Fitting a small helical binder to an SRPBCC family protein

An exposed patch of greasy side chains poses an awkward chemical problem. A binder has to cover it closely enough to push water away, while still accommodating the charged groups and bare backbone around it. The site on this target, an SRPBCC family protein from the Acinetobacter calcoaceticus/baumannii complex, is such a patch: a hydrophobic loop running into a helix, with lysines and an arginine nearby.

The target sequence: MVTIEHAFLIPAEIDKVFKYLANPGNDASWQLSCKHSELLDTTPRVGSKYELNLSFASRELAFKGEITHLVPNELYAFQVLEGPFYYKGTYRFKQHPEGTWIEWLFEAEPGGFFGVFPNALLKKMVLAQFKKDLANLQALAQKGGTYEAVSTQTQEIEEPSVEVKNHCRR

The starting design, a 71-residue minibinder: LAEKVRKLLKDKSKDYEAKFREFLELLAQDPDATLDKMNEVPKAYDENGGKVDEAFFKEQAEKYLEIAENR

The structures and binding effects described here all came from computation, and none was measured.

At the start, the binder's second helix laid L24, E25, L27 and A28 against the target's stretch from F117 to K124. Its third helix set L35 and M38 against the target's helix, while P42, K43, Y45 and D46 met the neighboring loops and R59. A script chose the swaps, making each round's changes on the best design so far.

Under P42->A, in round 1, the predicted affinity moved upward. Position 42 lies in the binder's third helix, and alanine touched the same target residues as proline had, A57 and F117. Elsewhere, the binder's R21 picked up the target's V116. Proline lacks the backbone NH that a helix uses for hydrogen bonding, so alanine probably steadied the helix while staying small enough to fit. The swap was carried forward.

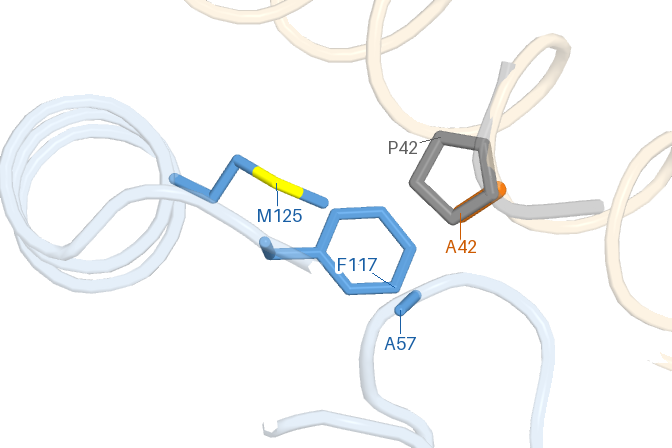
P42->A near the target's A57, F117 and M125, with the old side chain in gray, the new one in orange and target residues in blue. In every panel, a dashed line is a polar contact in that particular model; the description keeps to bonds found in a majority of the models.

With E25->I/A42->G included, the binder of round 2 was predicted to fall far short of the best design so far. It had no reliable bound arrangement. E25, in the second helix, had rested against the target's P118, and A42 against A57 and F117. Isoleucine's branched side chain and glycine's flexibility both suit a helix less well than the residues they replaced, but the blame could not be divided.

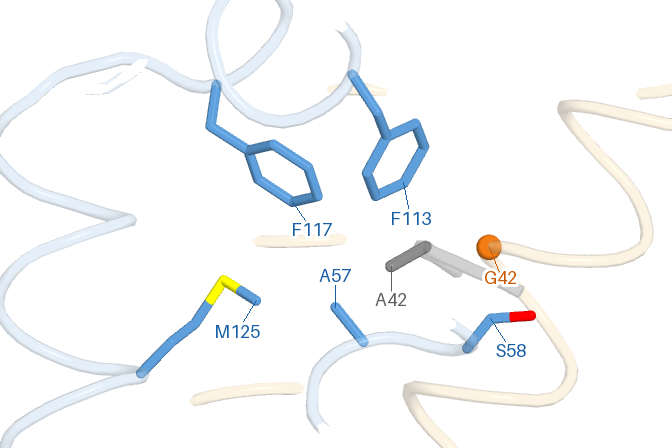
A42->G with the target's A57, S58, F113, F117 and M125.

Under L24->F, in round 3, the modelled interface became much weaker, and the binder could not be placed with confidence. L24 had reached from the second helix to the target's F117, P118 and L121. Phenylalanine is also hydrophobic, but its broad, rigid ring may not have fitted the space that leucine filled.

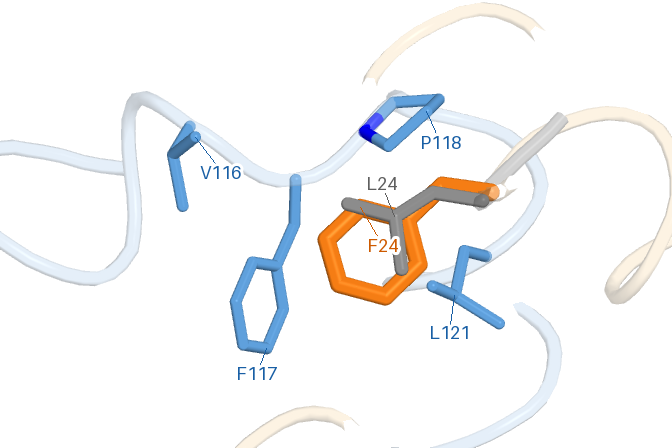
L24->F beside the target's V116, F117, P118 and L121.

If I had to sum up the prediction for round 4's A28->M/D30->L in a word, it would be worse. M28 kept alanine's contacts with the target's A120 and L121 and its backbone hydrogen bond to K124. In the following binder loop, D30 had also made a backbone hydrogen bond with K124, whereas L30 only grazed it. The binder gained contacts around the target's V116 but lost others with P118, K124 and F113. Removing a negative charge near a lysine may have hurt, though neither swap was tested alone.

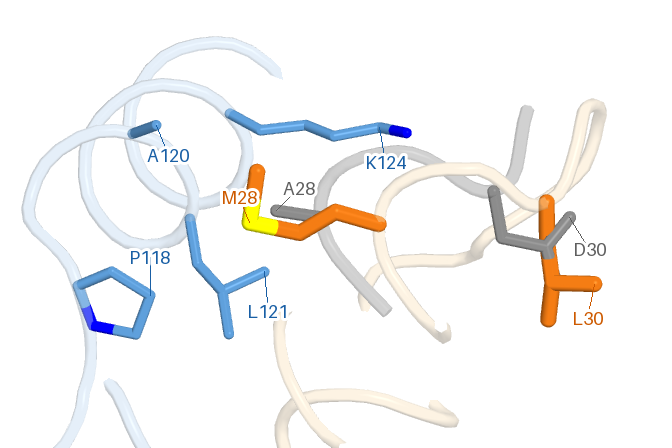
A28->M/D30->L with the target's P118, A120, L121 and K124.

The thing to know about L27->H/A33->I, in round 5, is that it strengthened the predicted interaction. H27, in the second helix, kept the backbone hydrogen bond to the target's K124 and added contact with L121. Loop residue I33 merely brushed K124, as alanine had. The binder's E17, F20 and L24 now met the target's V116, while Y45 and D46 lost F113. This round could not show which swap helped, and both were carried forward.

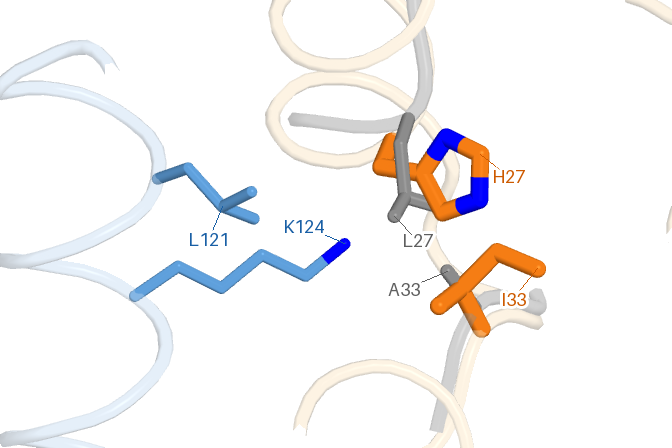
L27->H/A33->I near the target's L121 and K124.

Under E25->L, in round 6, the computed affinity dropped steeply, and no dependable bound structure emerged. The binder's glutamate had lain against the target's P118. Leucine would seem a reasonable neighbor for a proline ring, and that single contact did not explain such a large loss.

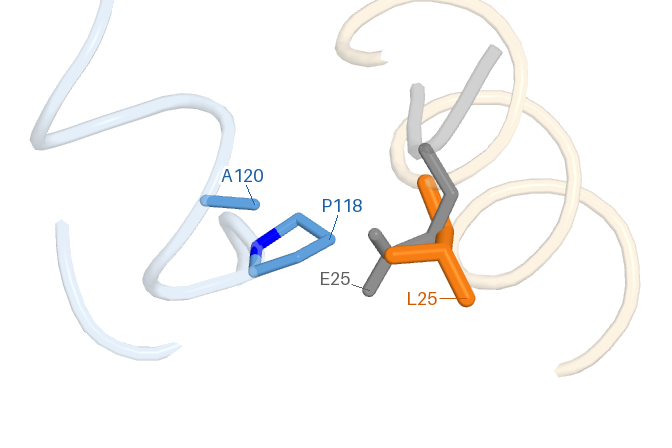
E25->L beside the target's P118 and A120.

Carrying L24->M/E25->D, the round 7 binder was expected to trail the best design so far by a wide margin. Its position on the target became uncertain. L24 had been touching the target's V116, F117, P118 and L121, and E25 had touched P118. Methionine gives up leucine's compact branching, while aspartate keeps glutamate's charge on a shorter side chain less suited to helices. Either could have been responsible.

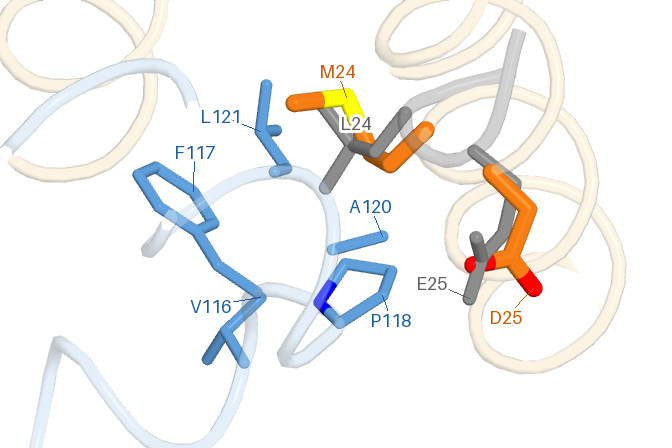
L24->M/E25->D with the target's V116, F117, P118, A120 and L121.

Under L24->A/A42->G, in round 8, the predicted interface became far weaker, again without a trustworthy placement. Both binder positions had touched the target's F117, one from each of the two contacting helices. Trimming them together presumably left that ring poorly covered, although their separate costs remained unknown.

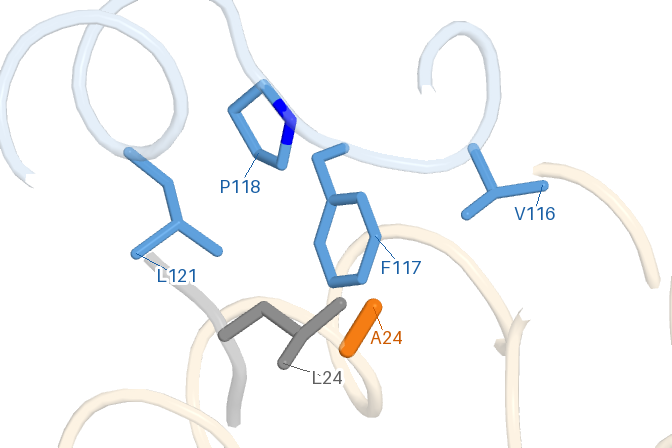
L24->A beside the target's V116, F117, P118 and L121.

In a word, the forecast for K12->D in round 9 was neutral. Position 12 sits in a binder loop, and neither lysine nor aspartate made lasting contact with the target. That probably explains why even a charge reversal mattered so little. The swap was not kept.

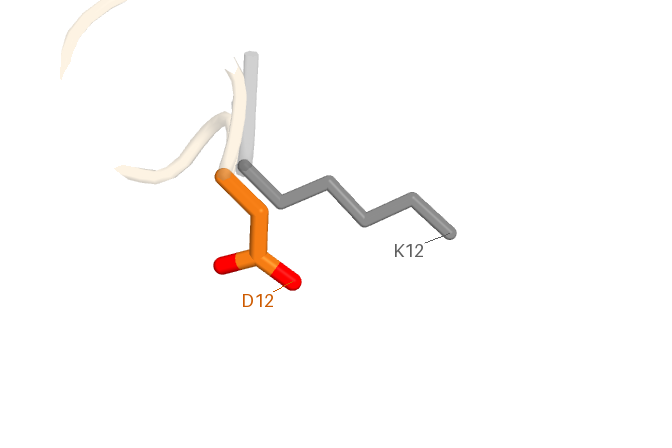
K12->D, with no target residue close enough to be drawn.

What stood out about M38->A, in round 10, was how sharply it weakened the modelled interaction. From the third helix, methionine had spanned the target's L121, K124 and M125. Alanine reached only M125, and the binder's H27 lost L121 as well. A long, flexible hydrophobic side chain appeared to fill space here that a methyl group could not.

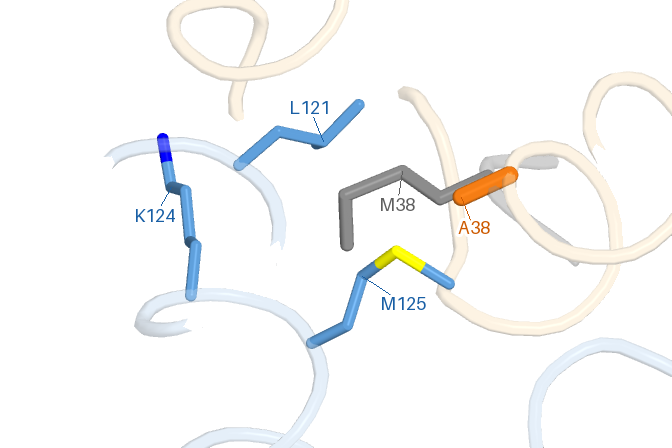
M38->A facing the target's L121, K124 and M125.

Under L24->Y, in round 11, the predicted affinity moved a long way downward, leaving no convincing bound structure. Tyrosine put a large ring and a polar hydroxyl where the binder's leucine had nestled among the target's V116, F117, P118 and L121. Since phenylalanine had also fared badly, shape seemed a likelier problem than the hydroxyl alone.

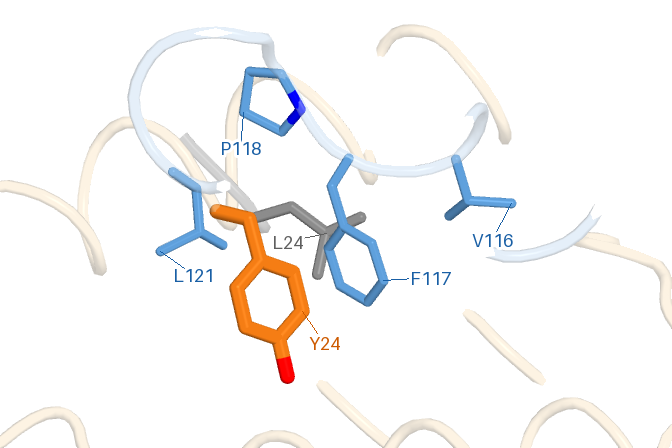
L24->Y beside the target's V116, F117, P118 and L121.

With A42->V/Y45->F in place, the round 12 binder was predicted to do far worse than the best design so far. V42 kept the target's A57 and F117 and even added M125. One turn along the third helix, however, Y45 had touched the target's G115, V116 and F117 and hydrogen-bonded to the V116 backbone. F45 lost that bond and the G115 contact. The binder's H27 also lost its hold on the target's L121 and K124, so valine's extra contact came with losses in two other places.

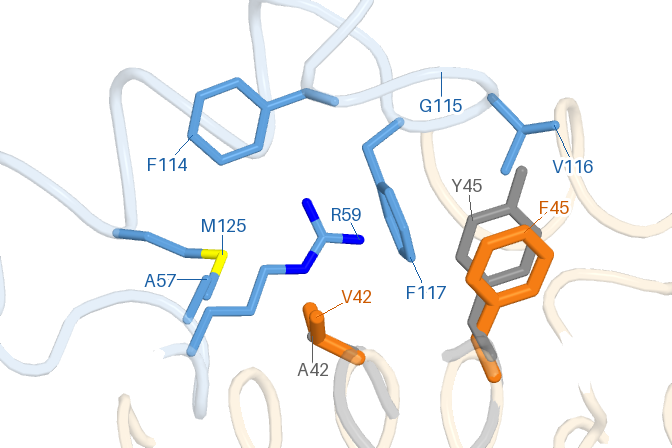
A42->V/Y45->F with the target's A57, R59, F114, G115, V116, F117 and M125.

Under Y45->F alone, in round 13, the computed interface became weaker. The ring still met the target's V116 and F117, but the G115 contact and the hydrogen bond to V116 were gone, as was the contact between the binder's H27 and the target's L121. The two side chains differ only by a hydroxyl, which suggested that this group helped anchor the target loop. The larger loss in round 12 implied a further cost from valine at 42, perhaps through crowding.

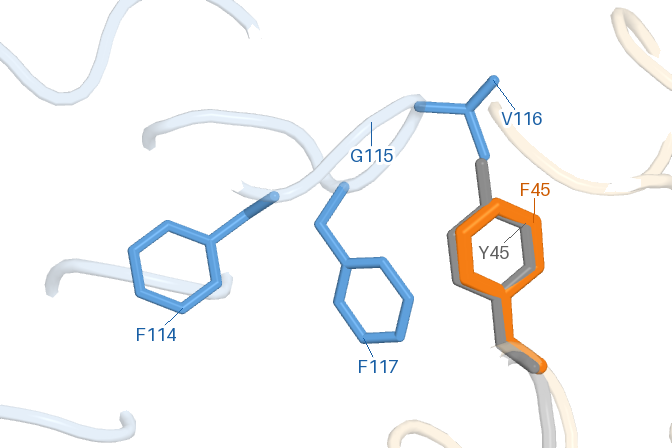
Y45->F against the target's F114, G115, V116 and F117.

My one-word summary of the prediction for H27->L, in round 14, would be better. Histidine had touched the target's L121 and made a backbone hydrogen bond to K124, while the restored leucine only skimmed both. The contacts therefore did not explain the gain, though leucine's stronger preference for helices might. The swap was kept. The design now differed from the round 1 version only by A33->I, which pointed to isoleucine as the useful part of round 5.

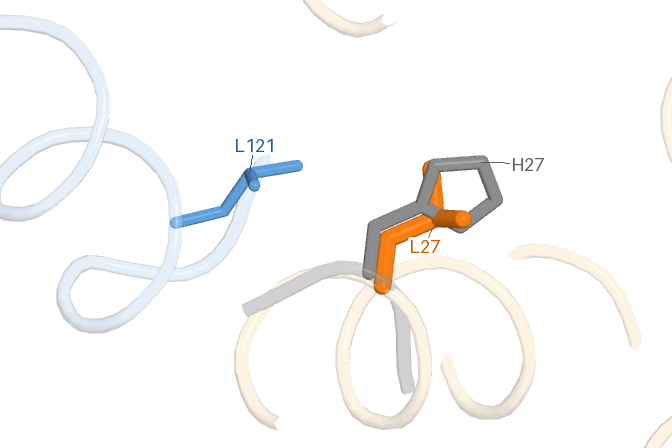
H27->L near the target's L121.

The point about K12->D/E66->D, in round 15, is that it left the predicted interaction essentially alone. Neither loop position 12 nor position 66, in the binder's fourth helix, had a persistent contact with the target before or after. The pair was not carried forward.

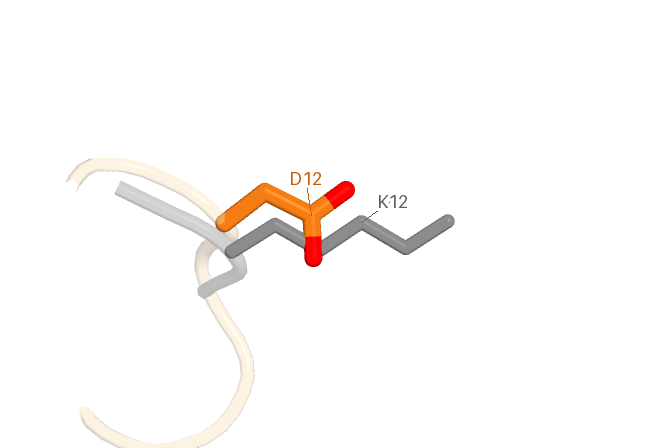
K12->D, shown without target residues because none lies close enough.

Under L35->M, in round 16, the expected affinity moved downward. Both side chains reached from the binder's third helix to the target's M125, A128 and Q129, so the contacts offered no clear reason. Leucine may simply have fitted more snugly, with less flexibility to give up on binding.

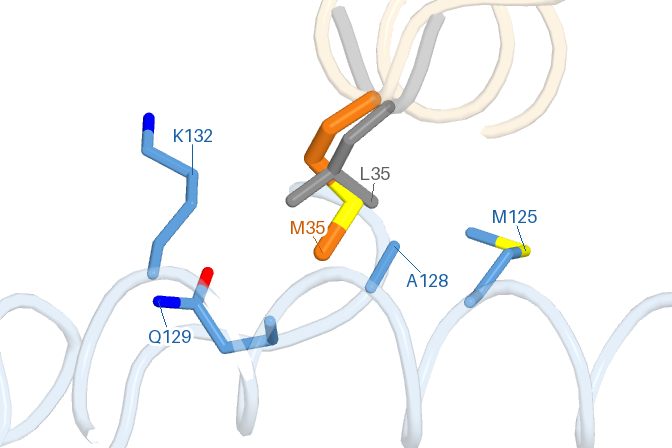
L35->M facing the target's M125, A128, Q129 and K132.

With M38->G included, the round 17 binder was predicted to underperform the best design so far. Methionine's contacts with the target's L121, K124 and M125 gave way to faint ones with F117 and M125. New hydrogen bonds, from the binder's L27 backbone to the target's K124 and from its N39 to the target's A57 backbone, evidently did not make up the difference. Glycine cost less than alanine had, but it was tested on a different design, and both results suggested a need for bulk here.

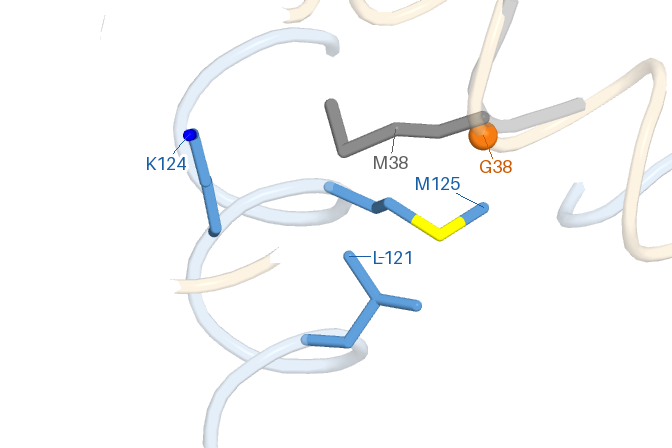
M38->G facing the target's L121, K124 and M125.

Under E25->L, in round 18, the modelled interface became neither stronger nor weaker. Leucine lay against the target's P118 just as glutamate had, and the swap was not kept. The same change had been very damaging in round 6, when binder position 27 held histidine. Its effect may have depended on that neighbor, or the earlier prediction may have been fragile. Either way, the position did not strictly require a negative charge.

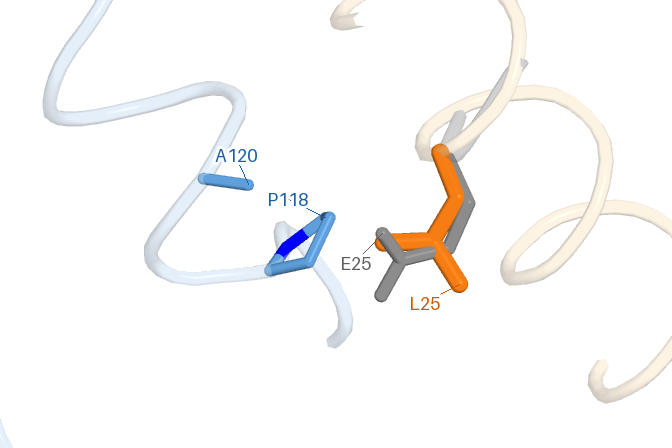
E25->L next to the target's P118 and A120.

The best design overall was the one from round 14, which differed from the start only by A33->I/P42->A. It was predicted to bind far better than the starting design, and its modelled interface was a confident one, with I33 resting against the target's K124.

Its sequence: LAEKVRKLLKDKSKDYEAKFREFLELLAQDPDITLDKMNEVAKAYDENGGKVDEAFFKEQAEKYLEIAENR

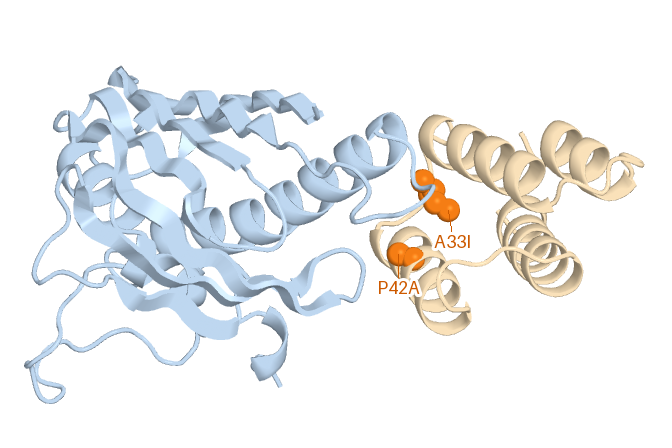
The whole final complex, with the target in pale blue, the binder in pale orange and the side chains that differ from the start as orange spheres.

For this target, the predictions favor a closely fitted hydrophobic face. On the binder, that means leucine at 24 among the target's V116, F117, P118 and L121, methionine at 38 across L121, K124 and M125, and leucine at 35 against M125, A128 and Q129. They favor a small, helix-friendly alanine at 42 and a tyrosine at 45 whose hydroxyl can reach the target's V116 backbone. Isoleucine is preferred to alanine at 33, and leucine to histidine at 27. Around this core, the best model retains backbone hydrogen bonds from binder residues 28 and 30 to the target's K124, and an untested salt bridge from the binder's D46 to the target's R59.

The predictions argue against aromatic rings at binder position 24, shrinking 38, methionine at 35 and removing the hydroxyl at 45. Proline at 42 is disfavored, and probably valine too. Glycine at 42 and the paired changes at 28 and 30 are suspect, but were never isolated. Replacing E25 brought no predicted gain, and the swaps at 12 and 66, away from the interface, made little difference.